Biochemist: The target is a phospholipase/carboxylesterase/thioesterase domain-containing protein from Burkholderiales: MSDGSVVVARPQAPRALVLLFHGVGSSPANLVPLAQLIARQQPHARVVSVEGAHPASFGAGREWFPVAGVTEANRPERVAAALPSFESAVRKWQAEAGVAPAGTALVGFSQGAIMSLEATQAADLAHRVVAISGRFAQPPRQAPAGVTFRFVHGESDSVIPARFSVEAADRLRSLGADASAQLVPGLAHGIDDRAARLVLQALG

The starting nanobody is: QLQLVESGGGLVQAGGSMRLSCAASRNIIDYVVGWHRQAPGKQRELVAKINGFFITDADSVKGRFTISRDNTKNTVYLQMNSLKVEDTAVYYCAAYDQSKKKRYWGQGTQVTVSS

A model of the two together, with the target as the first chain:
């Protein structure tokens, strides 16, 4: 490993790759418990919790794009500027695992979900995106060929309202994608055992 | 060293709502933080906790109580909805430092649910 990413599972000759992307101000270690559950479900998969590209603007931890001063108007351009390094990170792990996009799943939380969703609008990176407590930077513009989308969102999320997942899934379906959203009652911006089970179902 | 101060408790009618707050004296993003409660004559029990972004809550409150935090304010919240008389207890904020294996407690705040 050339960065702070955590390889949670490393089977020989993996047939699948699962990449997890943490939220702003967090680190790869935070998603390791979820990564371990995924690794148990998929013993043939390389499972990696990926480190965010930059130190966070406030607090300890990492981020994918600057959130300080982010608005609805500037979020798309900030995300677009971050996409090349995000794509490069995904390609690096694919090369190390010997797994193509058709065998790759992206599992993002919060800001990591934004990057995972928007990256598939720009490039052929994965066959599946599981977005946890996330959103697109702007409404999805197309249904990327061969990509399935699964949204898992706490219904009481005050950081990224759950309607973003419902509306994104609806929009993706109207564009022809296989997409669905599942809300978790009483869950705020986070992952509980119910959300984790839904993520495992989305990958299984 | 870490100090936790609860607020927001009081009297509320059954079916009502209440929000508890816990202010930490410093950044708590790397702590496992949460709420416990102790009813008269009973042992203190976990209500809900956050480890990073992972949330665990007791079955008795699942769907009714929502734990959250605002790391910019070093504050942990417990939003309590659909309150029942059996939710009456002293509610304690807790933070656990995993590296030092040390737990810190607040002073507690009384929540009383009347029928």
């Amino acid at each position: 490993m050339s960065d702070g990413s955590v390889v949670v599972a490393r089977p020989q000759a993996p047939r699948a790759l699962v990449l997890l992307f943490h939220g702003v101000g967090s680190s790869p270690a935070n998603l390791v418990p979820l990564a371990q559950l995924i690794a148990r479900q998929q013993p043939h998969a390389r499972v990696v919790s990926v480190e965010g590209a930059h130190p966070a603007s406030f607090g300890a931890g990492r981020e994918w794009f600057p959130v300080a001063g982010v608005t609805e108007a500037n979020r798309p351009e900030r995300v677009a500027a971050a996409l090349p390094s995000f794509e490069s990170a995904v390609r690096k792990w694919q090369a190390e695992a010997g797994v193509a996009p058709a065998g790759t799943a992206l599992v993002g939380f919060s800001q990591g979900a934004i990057m995972s969703l928007e990256a598939t609008q720009a490039a052929d990176l994965a066959h599946r995106v599981v977005a946890i407590s996330g959103r697109f930077a702007q409404p999805p513009r197309q249904a990327p060929a061969g990509v399935t989308f699964r949204f898992v969102h706490g219904e009481s999320d005050s950081v990224i309202p759950a309607r973003f997942s419902v509306e994104a899934a609806d929009r993706l379906r109207s564009l022809g994608a296989d997409a669905s959203a599942q809300l978790v009652p009483g869950l705020a911006h986070g992952i509980d055992d119910r959300a984790a089970r839904l993520v495992l179902q989305a990958l299984g | 060293q870490l100090q936790l101060v609860e607020s927001g408790g009081g009297l509320v009618q059954a079916g009502g709502s209440m929000r508890l707050s816990c202010a930490a004296s410093r950044n708590i993003i790397d702590y496992v933080v949460g709420w416990h409660r102790q009813a008269p004559g009973k042992q203190r029990e976990l209500v809900a906790k956050i480890n990073g972004f992972f949330i665990t809550d007791a079955d008795s409150v699942k769907g009714r109580f929502t734990i959250s935090r605002d790391n910019t304010k070093n504050t942990v919240y417990l939003q309590m909805n659909s309150l029942k008389v059996e939710d009456t207890a002293v509610y304690y904020c807790a933070a656990y430092d995993q590296s030092k294996k040390k737990r810190y407690w607040g002073q507690g705040t009384q929540v009383t649910v009347s029928s």

How does it sit?

Structural biologist: Every structure and binding effect here, however plausible, is computed rather than measured. Numbering runs sequentially along each chain, not by an antibody scheme.

CDR2 supplies most of the interface. Binder Phe53 rests against target Ser26 and Phe109, while binder Phe54 covers target Asn30, Leu31, Pro33, Leu34 and Ile191. Binder Ile55 lies along target Leu187, Gly190 and Asp192, and both it and binder Phe53 form backbone hydrogen bonds with target Ile191. Nearby, binder Asp57 approaches target Asp192. In the framework, Lys62 forms a salt bridge with target Asp193, and Thr66 hydrogen-bonds to the backbone of target Gly186.

Biochemist: What do N51P and G52N do together in CDR2?

Structural biologist: They are expected to hurt badly. Binder Asn51 has no persistent target contact and binder Gly52 only grazes target Asn30, yet the variant cannot be placed reliably. Adding proline or removing glycine restricts the backbone and may distort the loop, but neither mutation can be singled out.

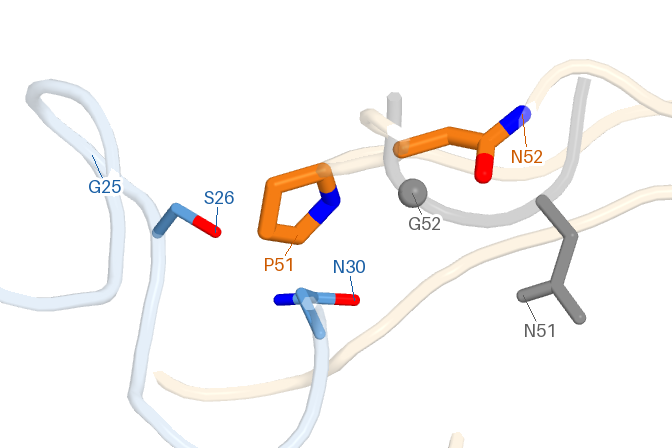
N51P and G52N, with old side chains gray, new ones orange, and target Gly25, Ser26 and Asn30 blue. Each close-up shows one of several predicted models, with close polar atoms joined by dashes; the discussion ignores those that don't recur across predictions.

Biochemist: What about F54Q?

Structural biologist: That is a large predicted loss, with no dependable binding position. Polar glutamine is probably a poor substitute for a ring lying against target Pro33, Leu34 and Ile191.

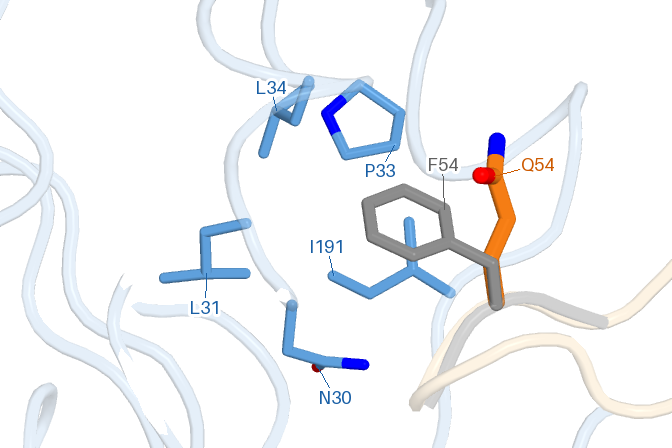
F54Q laid onto the earlier pose, with target Asn30, Leu31, Pro33, Leu34 and Ile191.

Biochemist: And next door, I55R?

Structural biologist: It is far inferior by the score. Isoleucine offers compact hydrocarbon to target Leu187, whereas arginine is long and charged, which may be why the binder's placement becomes uncertain.

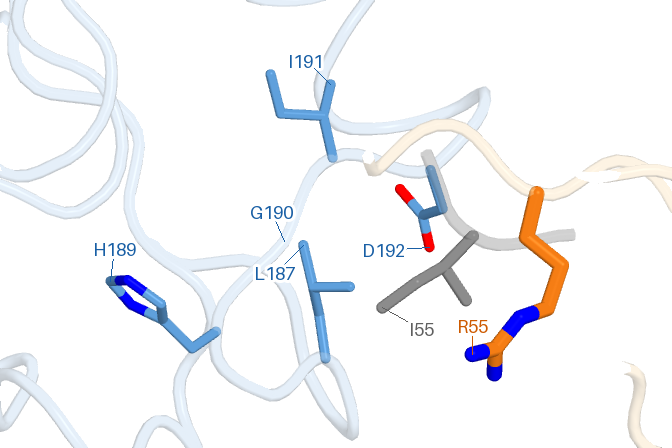
I55R beside target Leu187 and His189 through Asp192.

Biochemist: How does I55L compare with the start?

Structural biologist: It too is expected to hurt greatly, and no trustworthy pose emerges. Leucine is similarly hydrophobic but branches farther from the backbone, so shape seems to matter beside target Leu187 and Gly190.

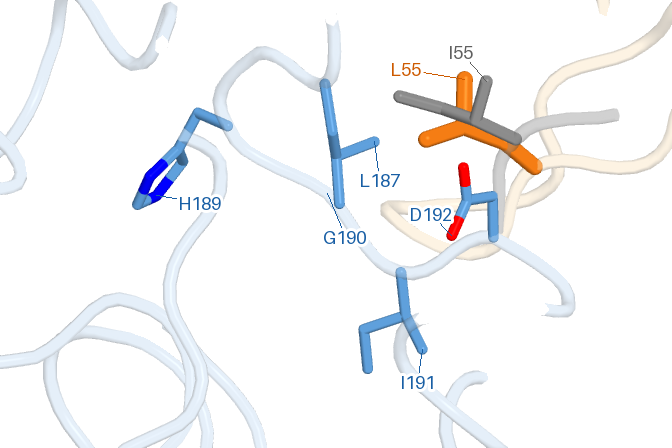
I55L with target Leu187 and His189 through Asp192.

Biochemist: And I55N?

Structural biologist: Another large predicted loss, again without a settled pose. Asparagine's small polar amide presumably cannot reproduce isoleucine's fit against that target loop.

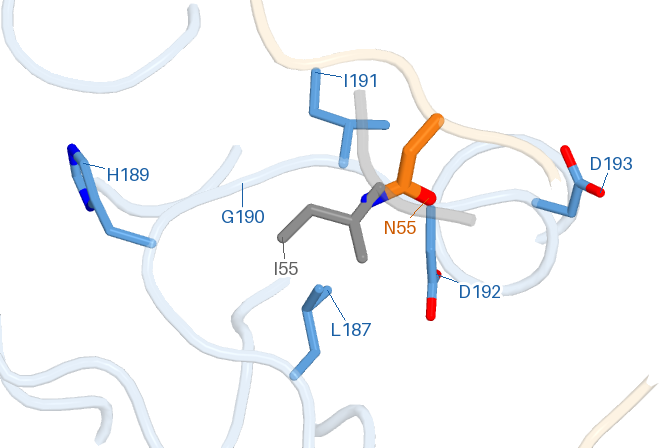
I55N near target Leu187 and His189 through Asp193.

Biochemist: What happens with F53R?

Structural biologist: The variant is much inferior by the score and has no reliable placement. The original ring touches target Phe109, and burying a charge there would probably be costly.

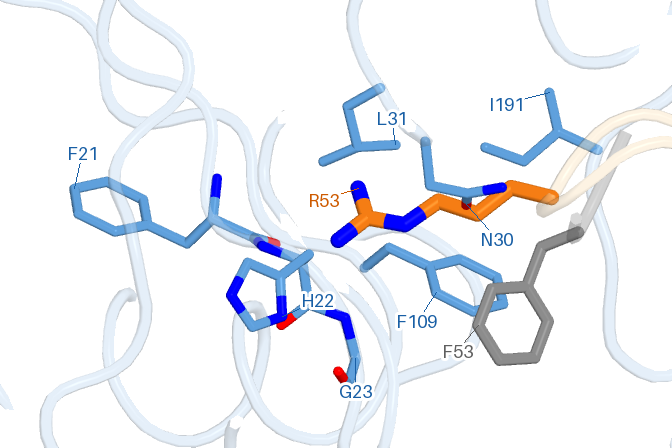
F53R laid onto the earlier pose, with target residues including Leu31, Phe109 and Ile191.

Biochemist: And F53I?

Structural biologist: That is a predicted gain, and it becomes the best design so far. Binder Ile53 leaves target Ser26, keeps target Phe109, and now nestles against target Ile191 while retaining their backbone hydrogen bond. A compact branched side chain may fit this hydrophobic spot better, although binder Phe54 loses touch with target Leu31, and binder Ile55 with target Asp192.

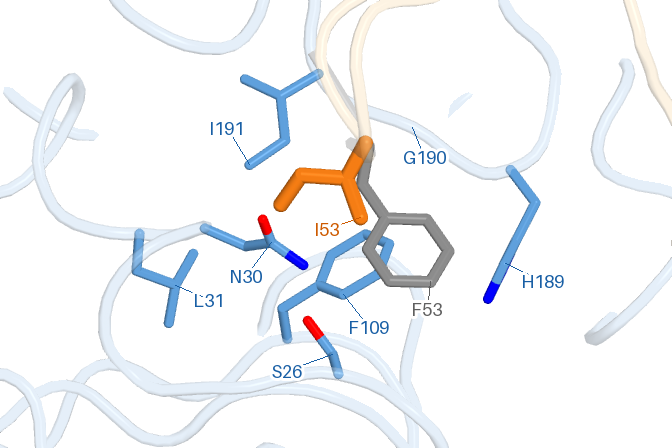
F53I among target residues including Ser26, Phe109 and Ile191.

Biochemist: With that carried forward, what does I53L do?

Structural biologist: It is expected to hurt severely, leaving the complex poorly defined. Moving the branch point apparently spoils the fit that isoleucine has against target Phe109 and Ile191.

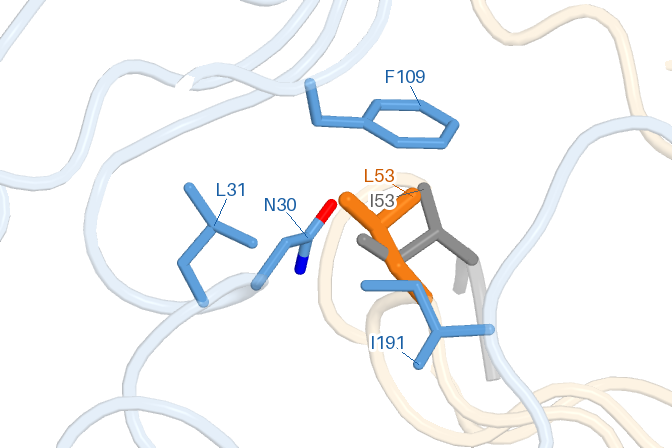
I53L with target Asn30, Leu31, Phe109 and Ile191.

Biochemist: How does I55F fare?

Structural biologist: It is inferior by the score. The ring keeps isoleucine's contact with target Leu187 and adds target Gly190 and Asp192. Elsewhere, binder Lys62 comes away from target Arg194, and some like charges separate. These contacts don't readily explain the loss.

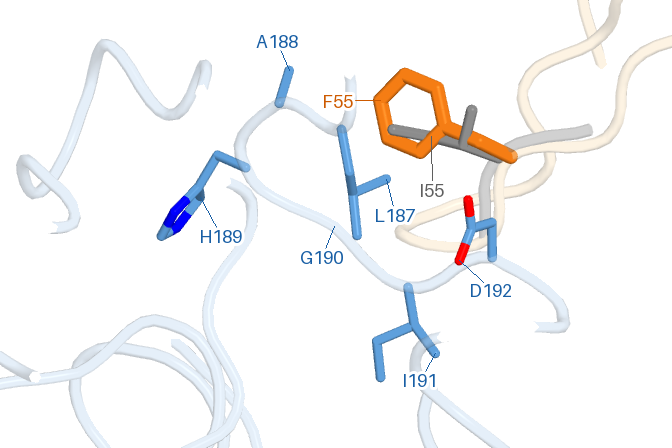
I55F along target Leu187 through Asp192.

Biochemist: What about F54M?

Structural biologist: A large predicted loss. Methionine keeps target Ile191 and reaches target Ala196, but gives up target Pro33 and Leu34. The pose shifts: binder Ile53 gains contacts with target Asn30 and Leu31, while binder Ile55 leaves target Leu187 and binder Thr66 loses its hydrogen bond to target Gly186. A broad ring may be needed to hold the binder in place.

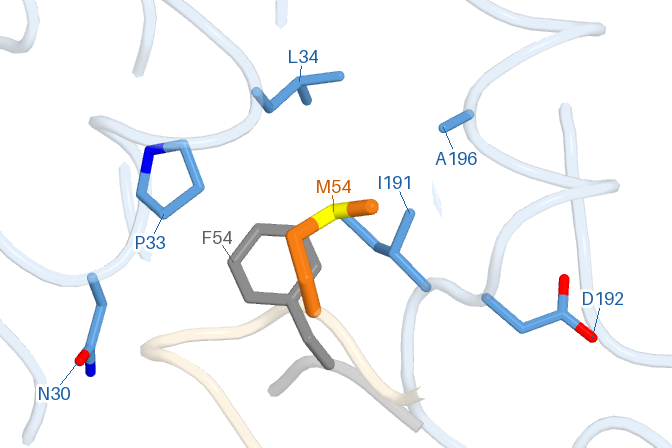
F54M with target residues including Pro33, Leu34, Ile191 and Ala196.

Biochemist: And I55Y?

Structural biologist: It is expected to hurt. Where isoleucine's side chain meets target Leu187, tyrosine spreads over target Leu187 through Gly190 and Asp192, and hydrogen-bonds to the backbone of target His189. The extra contact brings no advantage, for reasons that are unclear.

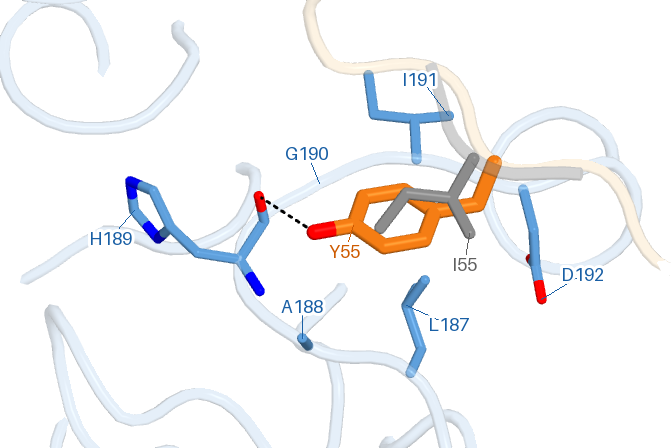
I55Y along target Leu187 through Asp192.

Biochemist: What does F54N give?

Structural biologist: A variant far inferior by the score, with no convincing pose. Asparagine is probably too small and polar to cover target Pro33, Leu34 and Ile191 as phenylalanine does.

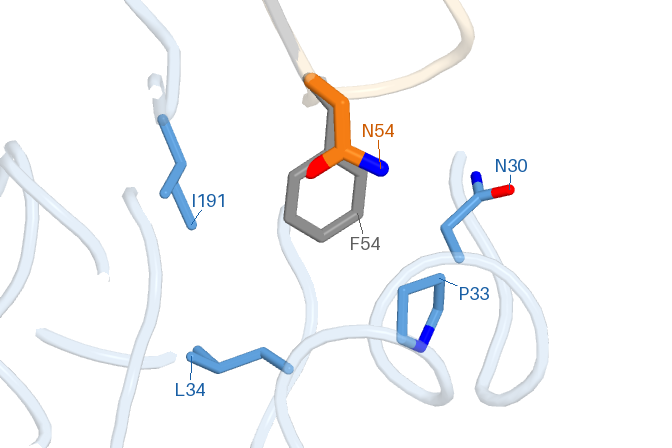
F54N laid onto the earlier pose, with target Asn30, Pro33, Leu34 and Ile191.

Biochemist: Suppose I53L and F54M come together?

Structural biologist: The predicted loss is large, and the binder's position is unresolved. Both side chains resting on target Ile191 change, and each mutation is also unfavorable alone, so there is no sign of compensation.

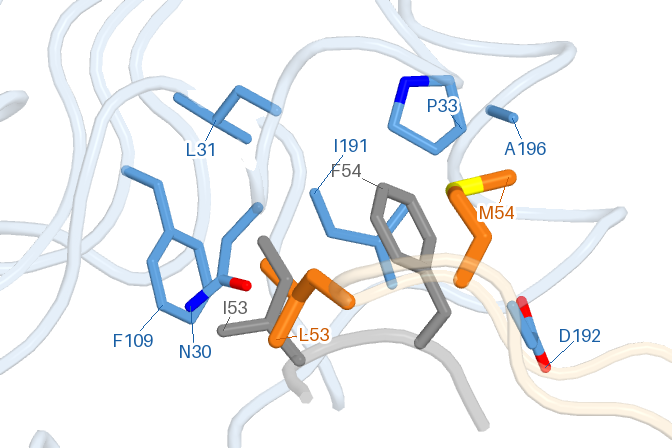
I53L and F54M with target residues including Pro33, Phe109 and Ile191.

Biochemist: And I53H with I55L?

Structural biologist: That pair is expected to hurt. Binder His53 keeps isoleucine's contacts, adds target Leu31, and hydrogen-bonds to target Ser26 and the backbone of target Gly23. Binder Leu55 trades target Leu187 for Gly190. The binder shifts, and its Lys62 loses the salt bridge to target Asp193. That may outweigh the new bonds, though the mutations' effects cannot be separated.

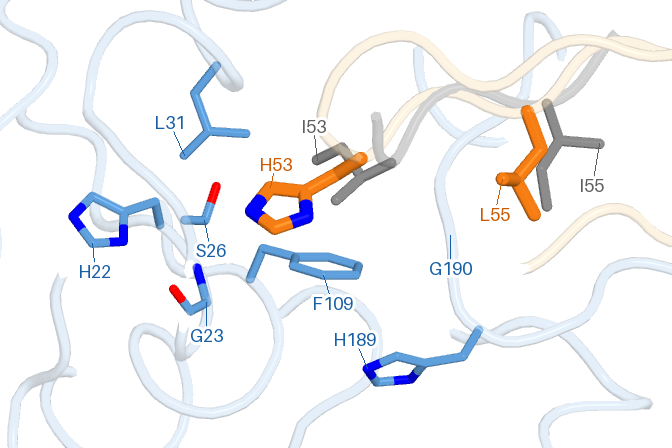
I53H and I55L with target residues including Gly23, Ser26, Phe109 and Gly190.

Biochemist: What about I29A in CDR1 with D57Q in CDR2?

Structural biologist: Together they are superior by the score, giving a new best design so far. Binder Ile29 only brushes target Gly25, and alanine makes no lasting contact. Binder Gln57 replaces a negative charge near target Asp192 with a hydrogen bond to it, and the charges of binder Lys62 and target Arg194 are no longer close. Less repulsion is a plausible reason, but neither mutation appears alone.

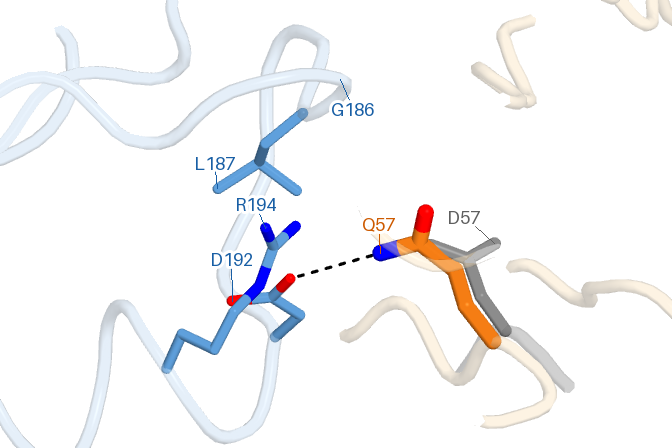
D57Q with target Gly186, Leu187, Asp192 and Arg194.

Biochemist: Keeping both, what does I53M do?

Structural biologist: It brings a large predicted loss. Methionine retains isoleucine's contacts and adds target Asn30 and Leu31, so the contacts offer no explanation. Its greater flexibility might carry a cost.

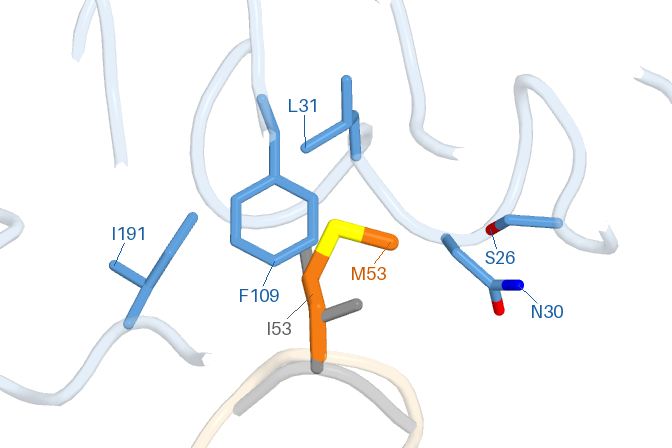
I53M with target Ser26, Asn30, Leu31, Phe109 and Ile191.

Biochemist: And F54W?

Structural biologist: That is expected to help, and it is kept. Tryptophan covers target Pro33, Leu34 and Ile191 as phenylalanine does, and adds a hydrogen bond to the backbone of target Asn30. Its indole offers both a flat hydrophobic face and an NH donor, which probably suits this patch.

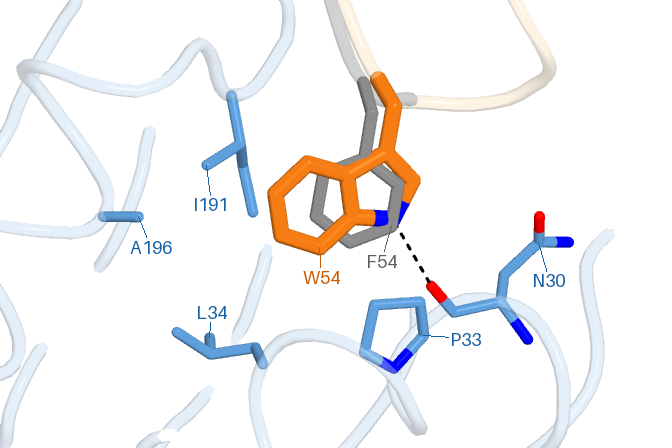
F54W with target Asn30, Pro33, Leu34, Ile191 and Ala196.

Biochemist: Which design is best overall?

Structural biologist: The one carrying I29A, F53I, F54W and D57Q. It is far superior to the start by the score, and its interface is predicted with confidence: QLQLVESGGGLVQAGGSMRLSCAASRNIADYVVGWHRQAPGKQRELVAKINGIWITQADSVKGRFTISRDNTKNTVYLQMNSLKVEDTAVYYCAAYDQSKKKRYWGQGTQVTVSS

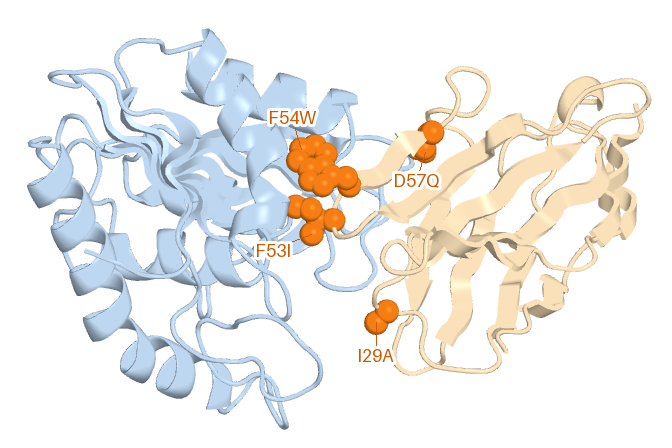
The whole final complex, with the target pale blue, the binder pale orange, and side chains differing from the start as orange spheres.

Biochemist: So what does this target want from a binder?

Structural biologist: The predictions favor a hydrophobic stretch at binder positions 53 to 55, held to target Ile191 by backbone hydrogen bonds. They prefer isoleucine at 53, against target Leu31, Phe109 and Ile191; an aromatic ring at 54, especially tryptophan, over target Pro33 and Leu34; and isoleucine at 55, beside target Leu187. Binder Lys62 and Thr66 support this with a salt bridge and a hydrogen bond. Neutral glutamine at binder position 57, near target Asp192, is favored in company with binder Ala29.

They disfavor arginine at binder positions 53 or 55, polar amides at 54 or 55, and N51P combined with G52N. Even mild-looking changes are predicted losses, including leucine at 53 or 55, methionine at 53 or 54, and aromatic rings at 55. Side-chain shape appears to matter more here than extra contact.